The binder covers a largely helical face of an aryl carrier domain-containing protein from Mycobacteriales. Methionine, valine and phenylalanine side chains form a nonpolar patch on this face, bordered by serines, charged residues and a short loop.

Target sequence: MTASQPDSLTVERIRADIAAALDCSVGDLTRQVVLLDCGLDSMRLVMLVEDWRAAGFDVDFFRLSELSTLGEWEDELASLQG

Starting binder, a 90-residue minibinder: SKESLKELEKLEKELYKEIKNLSKSEKLEKFDKLIKEFEKSKKEEYKDDIEFLIERIYEYIKEFKDSEDDEDILKDIIMYLAVTILILKQ

The two are predicted to dock like this:
């Protein structure tokens, strides 16, 4: 099996997925955005994690729940990809 | 609420602390009691979300019963339980 399977959770992908979940424009998303202020709630968090896990990314749900900003999420998700 | 993700983090940590040292049978009994409370709440405005969450919890419980390495599955069950509790508090 290949070790390089899931290198595609890029910042661009993360922001596109979040914009779709929050029903907002990708152009409104910057690292400083507080996701709760943009409409993120517990159910939208569940759906994002479920979608990313279905795509093969081993997302730490517990850890994401502790974070506030898009930049923090991007850094966490990048660290999982090595 | 305006602090729902912070409340989610607090609740999942409290649930984990309460549950982690229970025996497997005690964990399963606790999960069943919580699910029964969820079904009793009868919140029509969130019914689809609650049904979705309960179905996912049962799927994780099935996996939990069949696995020797329970920690990641346990944390997922607790997270879904916490989300469901918060939705019902709205």
């Amino acid at each position: 099996m290949t070790a390089s399977q899931p290198d595609s959770l890029t910042v661009e992908r993360i922001r596109a997925d979040i914009a779709a979940a929050l029903d907002c424009s990708v152009g409104d998303l910057t690292r400083q955005v507080v996701l709760l202020d943009c409409g993120l709630d517990s159910m939208r968090l569940v759906m994002l994690v479920e979608d990313w896990r279905a795509a093969g990314f081993d997302v730490d749900f517990f850890r994401l729940s502790e974070l506030s900003t898009l930049g923090e999420w991007e850094d966490e998700l990048a660290s999982l990809q090595g | 609420s305006k602090e729902s993700l912070k409340e989610l983090e607090k609740l999942e940590k409290e649930l984990y602390k309460e549950i982690k040292n229970l025996s497997k049978s005690e964990k399963l009994e606790k999960f069943d009691k919580l699910i029964k409370e969820f079904e009793k709440s009868k919140k029509e405005e969130y019914k689809d979300d609650i049904e979705f969450l309960i179905e996912r919890i049962y799927e994780y419980i099935k996996e939990f019963k069949d696995s020797e390495d329970d920690e990641d599955i346990l944390k997922d069950i607790i997270m879904y339980l916490a989300v469901t509790i918060l939705i019902l508090k709205q």

All structures and binding effects described here are computed, and none of the binders has been made or assayed. Each variant carries substitutions in the binder and is compared with the reference, the best design up to that point. The starting binder is the first reference and meets the target through helices 1, 3 and 4.

## Variant 1

K2P+D49Y+R56L is predicted to bind much more weakly. In the reference, binder Lys2 grazes target Leu36, Asp49 lies against target Met43, and Arg56 forms a salt bridge with target Glu50. Leucine cannot supply that charge pair, and tyrosine may crowd Met43, but the variant has no reliable placement from which to judge.

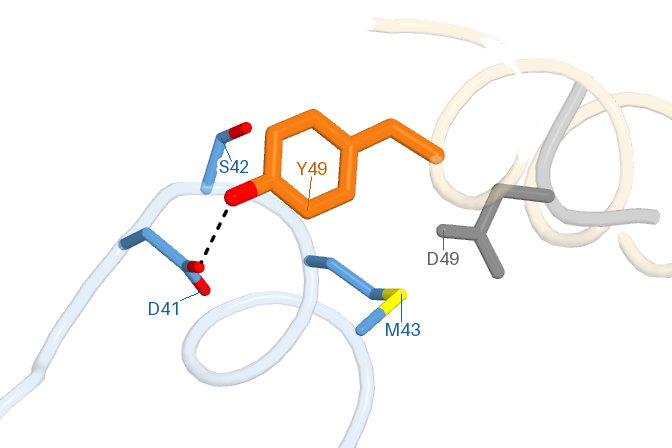
D49Y near target Asp41, Ser42 and Met43, with the old side chain gray, the new one orange and target residues blue. Each close-up shows one of several predicted models, with close polar atoms joined by dashes; the text goes by what most predictions agree on, which may be fewer bonds.

## Variant 2

E12V+F52K+V83H falls far behind in the prediction, with no well-defined binding mode. Binder Phe52 ordinarily covers target Met43, Met47 and Glu50, while Val83 sits against target Ser42 and Val46. Polar replacements plausibly suit these sites poorly. Valine also cannot reproduce the hydrogen bond from binder Glu12 to target Ser65.

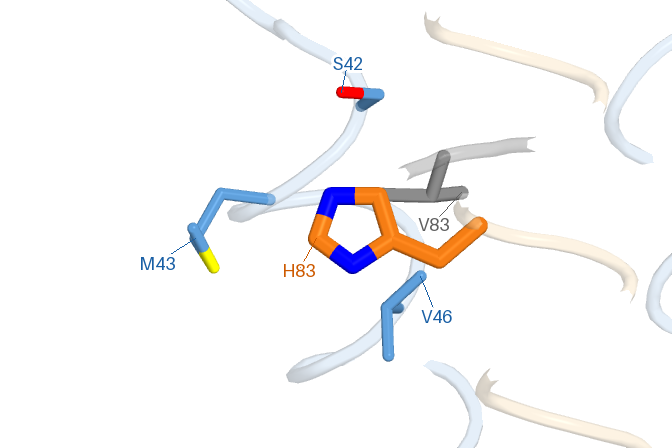
V83H beside target Ser42, Met43 and Val46.

## Variant 3

L5E+L53K+D76S is expected to be a much weaker binder and cannot be docked with confidence. Charges replace binder Leu5, which rests on target Leu40, Asp41 and Ser42, and binder Leu53, which contacts target Met43 and Val46. Binder Asp76, the salt-bridge partner of target Arg53, becomes neutral. Any of these changes could contribute.

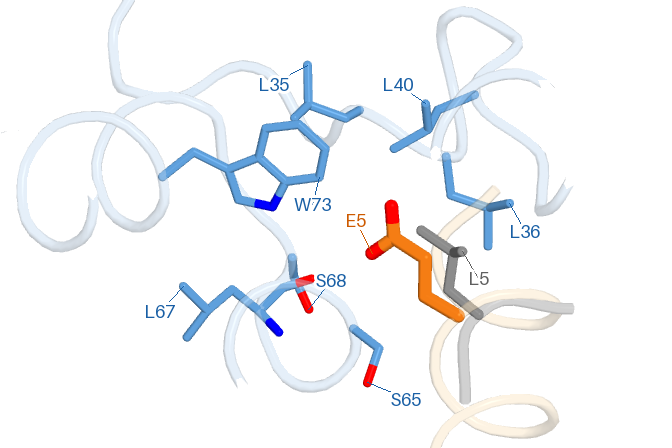
L5E overlaid on the reference pose, near target Leu35, Leu36, Leu40 and Trp73.

## Variant 4

Y80H leaves predicted binding about the same. Like tyrosine, binder His80 hydrogen-bonds to target Glu50 and lies against Phe61, although it loses Val46. Binder Tyr60 gains a hydrogen bond to target Glu50, and Met79 trades target Phe62 for Leu45. A smaller polar ring appears adequate here, but the reference keeps Tyr80.

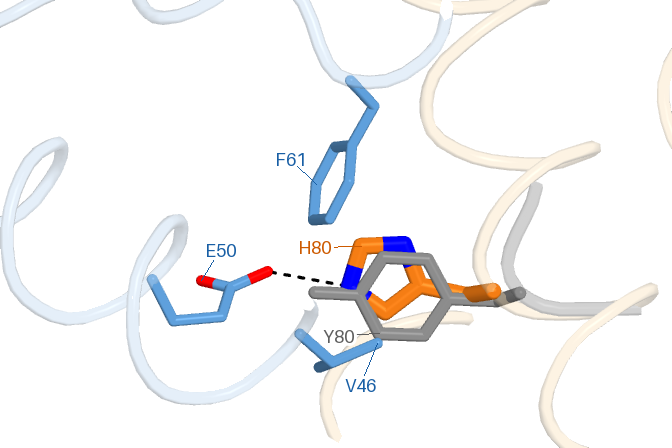
Y80H with target Val46, Glu50 and Phe61.

## Variant 5

With F52L+R56T+K75Y, the binder is predicted to bind more weakly. Its Leu52 retains target Met43 but not Met47 or Glu50, Thr56 only brushes target Glu50, and Tyr75 lacks the lysine's contact with target Phe62. Binder Tyr60 picks up target Glu50, apparently without making up for the lost coverage and salt bridge.

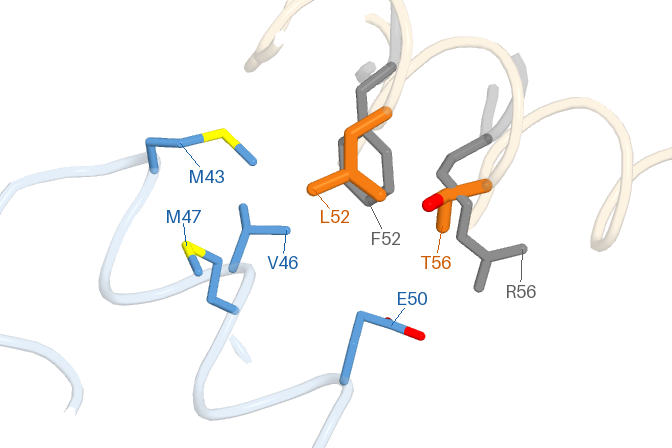
F52L and R56T facing target Met43, Val46, Met47 and Glu50.

## Variant 6

L5N+K75H+M79F comes out far behind, and the prediction settles on no dependable pose. Asparagine makes binder position 5 polar where leucine lay on the target's loop. Rigid rings replace the flexible binder Lys75 and Met79, which together cover target Phe61 and Phe62, and may fit less readily.

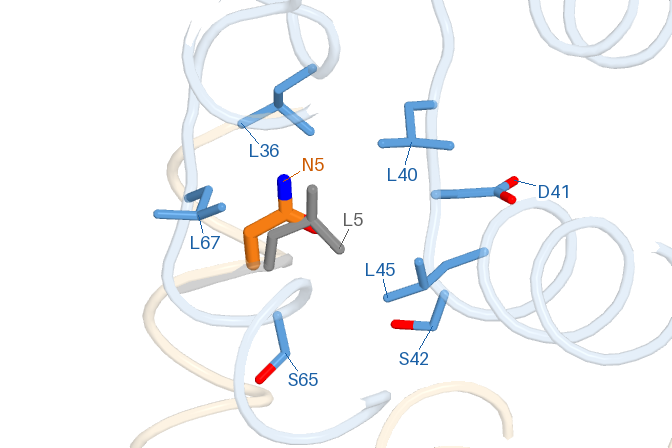
L5N superimposed on the reference pose, near target Leu40, Asp41 and Ser42.

## Variant 7

Much weaker binding is predicted for F52L+Y80H+I87V, whose placement is uncertain. Since Y80H alone is tolerated, the other substitutions or the combination are the likelier cause. Binder Phe52 and Ile87 both contact target Met43, so shrinking them together with Tyr80 may leave too little of the nonpolar patch covered.

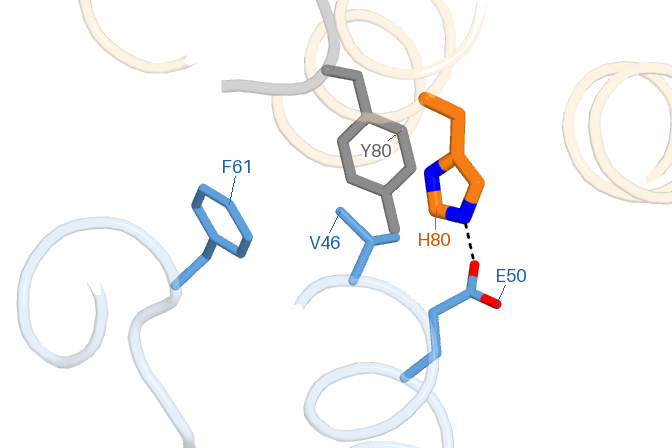
Y80H shown against target Val46, Glu50 and Phe61.

## Variant 8

L8Y+K13L+D49N is expected to be a far weaker binder, without a trustworthy model of the complex. Tyrosine may be too large where binder Leu8 meets target Ser42, and leucine forfeits the salt bridge from binder Lys13 to target Glu66. Binder position 49, beside target Met43, also loses its charge. These effects cannot be separated.

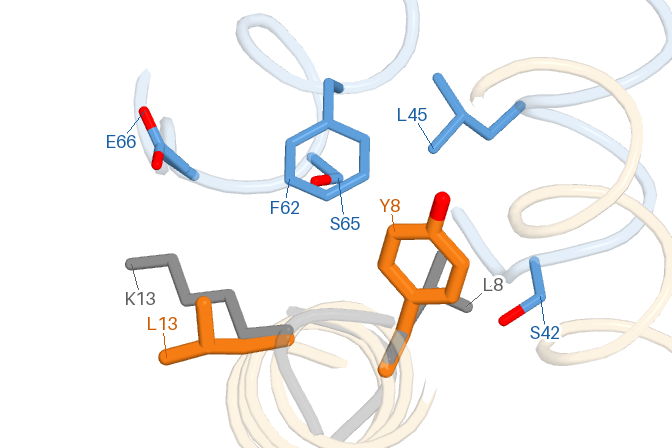
L8Y and K13L laid onto the reference pose, near target Ser42, Phe62, Ser65 and Glu66.

## Variant 9

K2A+E3M+Y80D is predicted to bind much more weakly and yields no convincing pose. Binder Lys2 and Glu3 make little or no contact in the reference, so suspicion falls on position 80. Aspartate there lacks a ring to set against target Phe61 and would bring negative charge close to Glu50.

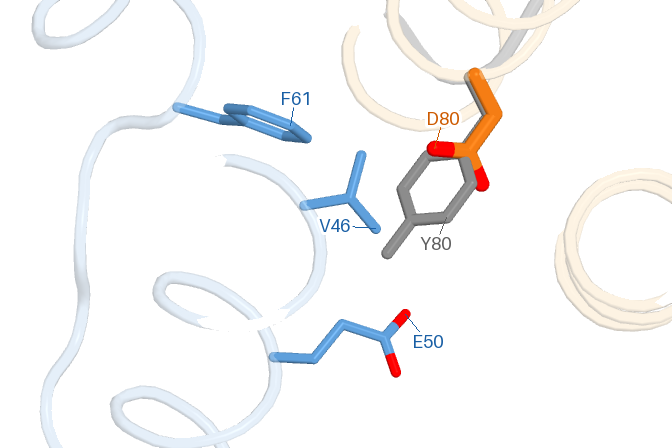
Y80D placed on the reference pose, with target Val46, Glu50 and Phe61.

## Variant 10

E3R+I35V+Y58K comes out ahead in the prediction and becomes the reference. None of these binder positions touches the target consistently, before or after, so contacts do not explain the gain. The added positive charge may complement the target's acidic surface.

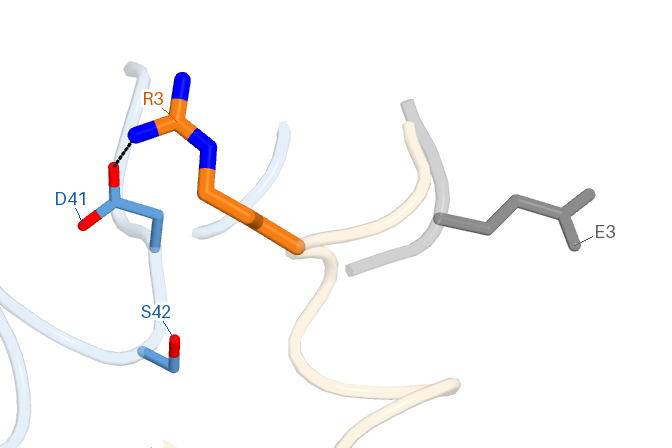
E3R near target Asp41 and Ser42, with the old binder laid onto the new pose.

## Variant 11

R3M+D49A+F52Y is expected to be a much weaker binder. Its Tyr52 hydrogen-bonds to target Glu50 but leaves Met43 and Met47, and binder Leu53 also loses target Met43. Binder Ala49 still touches that methionine. The new polar bond seems a poor exchange for nonpolar packing, although removing the charge of binder Arg3 may also matter.

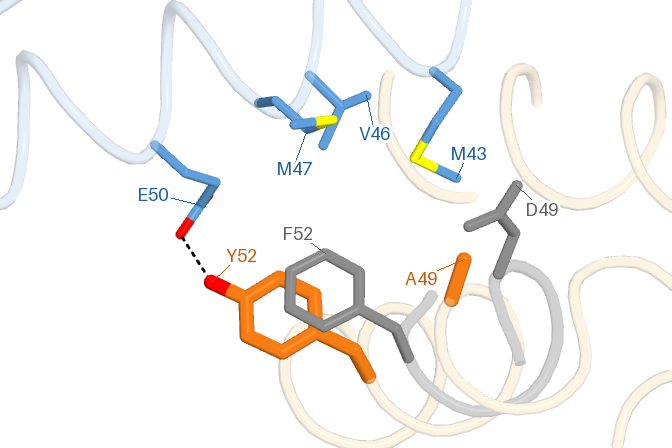
F52Y and D49A alongside target Met43, Val46, Met47 and Glu50.

## Variant 12

K75Q alone is predicted to bind much more weakly. Binder Lys75 lies against target Phe62, whereas glutamine makes no lasting contact. Binder Glu12 also loses its hydrogen bond to target Ser65, as it does in the variant containing K75Y. Lysine's long hydrocarbon stem, and perhaps its charge, appears to secure this part of the interface.

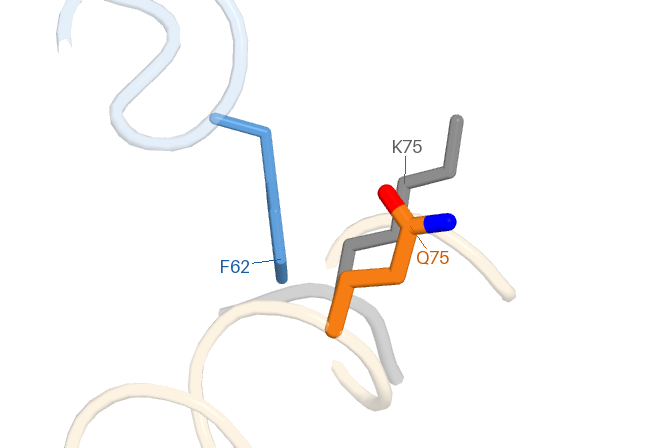
K75Q next to target Phe62.

## Variant 13

E12K is predicted to bind much more tightly and is carried forward. Binder Glu12 contacts target Phe62 and Ser65 but sits near the like charge of target Glu66. Lysine keeps both contacts, forms a salt bridge with that glutamate and hydrogen-bonds to the Phe62 backbone. Turning repulsion into attraction probably accounts for much of the gain.

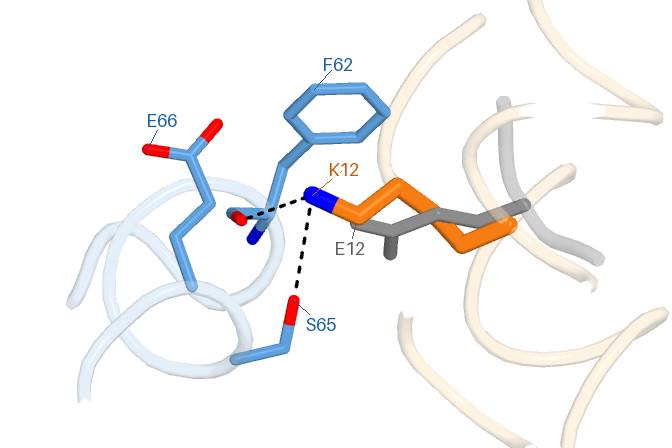
E12K with target Phe62, Ser65 and Glu66.

## Variant 14

The prediction puts L5W+Y16I+I87M behind the reference. Binder Trp5 extends to target Leu35, Leu36 and Trp73, and Ile16 keeps the tyrosine's contact with target Phe62, but Met87 scarcely reaches target Met43. Binder Leu8 loses target Ser42, and Lys12 loses its bond to the target backbone. The bulky tryptophan may gain its contacts by shifting helix 1.

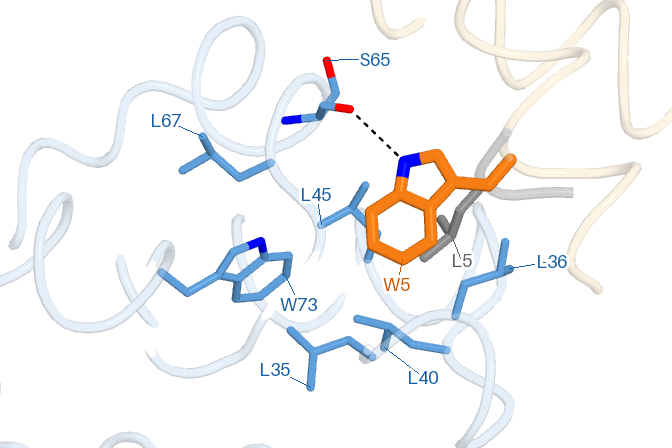
L5W among target Leu35, Leu36, Leu40, Leu45 and Trp73.

## Variant 15

K6R+Y16R+F52M is expected to be a weaker binder. Its Arg16 still rests on target Phe62, but Arg6 makes only glancing contact with target Leu36, where lysine packed. Binder Met52 skims the surface around target Met43, and Leu53 loses that residue. A flexible chain may fill this site less well than the phenyl ring.

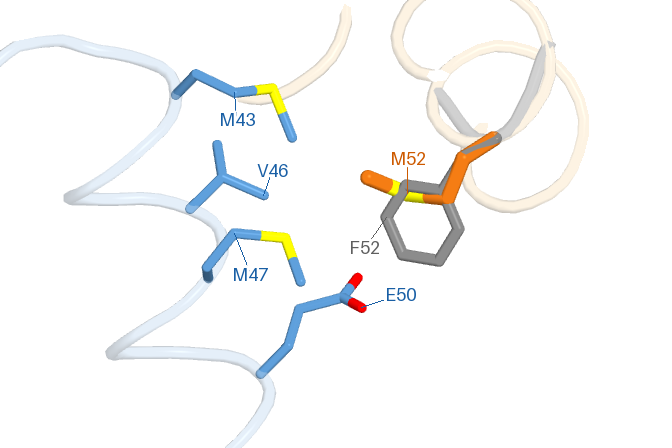
F52M opposite target Met43, Val46, Met47 and Glu50.

## Variant 16

Tighter binding is predicted for E9V+F31L+D66E, which becomes the reference. Binder Val9 packs against target Ser65, giving up the glutamate's hydrogen bond but also its unfavorable approach to target Glu66. Binder Leu5 gains a backbone hydrogen bond with target Leu40. Binder positions 31 and 66 stay off the interface, so charge relief at position 9 is a plausible, though not isolated, cause.

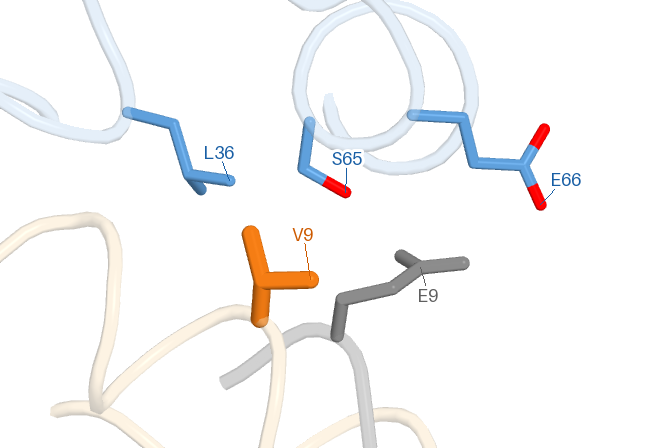
E9V near target Leu36, Ser65 and Glu66.

## Variant 17

L8A comes out behind in the prediction. Binder Leu8 packs against target Ser42, which alanine hardly reaches, and binder Leu5 shifts from target Leu35 to Leu45. Leucine's bulk probably helps seat helix 1.

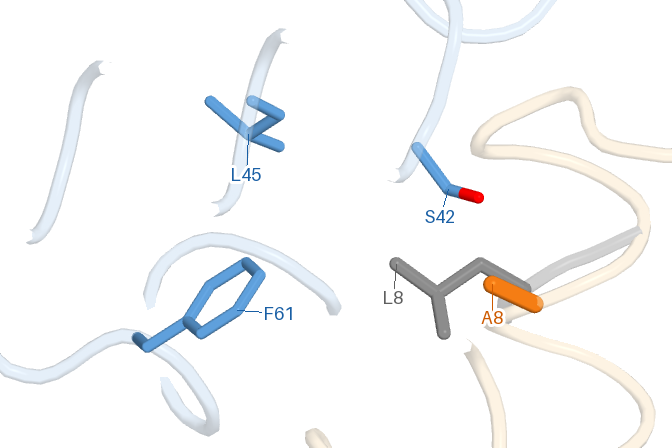
L8A with target Ser42, Leu45 and Phe61.

## The final design and the target's preferences

Variant 16 is the best design overall and is predicted to bind much more tightly than the starting binder. It carries E3R+E9V+E12K+F31L+I35V+Y58K+D66E.

Final sequence: SKRSLKELVKLKKELYKEIKNLSKSEKLEKLDKLVKEFEKSKKEEYKDDIEFLIERIKEYIKEFKESEDDEDILKDIIMYLAVTILILKQ

Its interface is modelled with confidence. Binder Arg3 now forms a salt bridge with target Asp41, and Lys6 pairs with target Asp37.

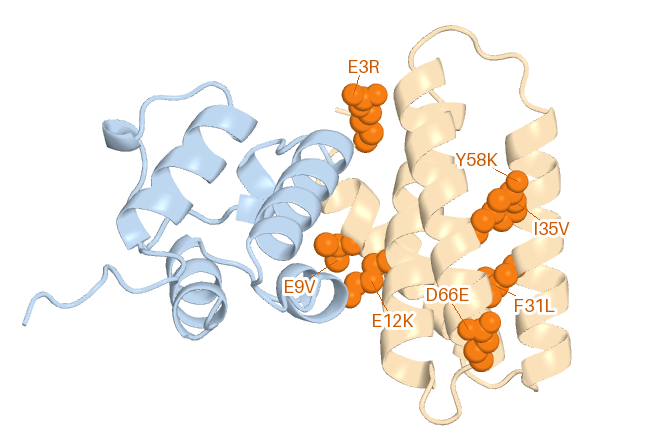
The final complex, with the target pale blue, the binder pale orange and side chains that differ from the start as orange spheres.

The predictions favor close nonpolar coverage of target Met43, Val46, Met47, Phe61 and Phe62, provided by binder Phe52, Leu53, Met79, Tyr80, Val83 and Ile87. Position 80 accepts either tyrosine or histidine, rings that can also hydrogen-bond to target Glu50. On helix 1, leucines suit position 5, against target Leu35, Leu36, Leu40 and Trp73, and position 8, against target Ser42.

Around this patch, the predictions favor complementary charge. The clearest case is binder Lys12 facing target Glu66, with a neutral residue at position 9 a likely further benefit. Binder Arg56 pairs with target Glu50 and Asp76 with target Arg53, though neither pairing is tested alone. Position 75 favors lysine against target Phe62.

The predictions argue against acidic side chains near target Glu66, against shrinking binder Leu8 to alanine and against replacing binder Lys75. On the less certain evidence of combined substitutions, they also discourage replacing binder Phe52, putting aspartate at position 80, and making the nonpolar contact positions charged or much bulkier.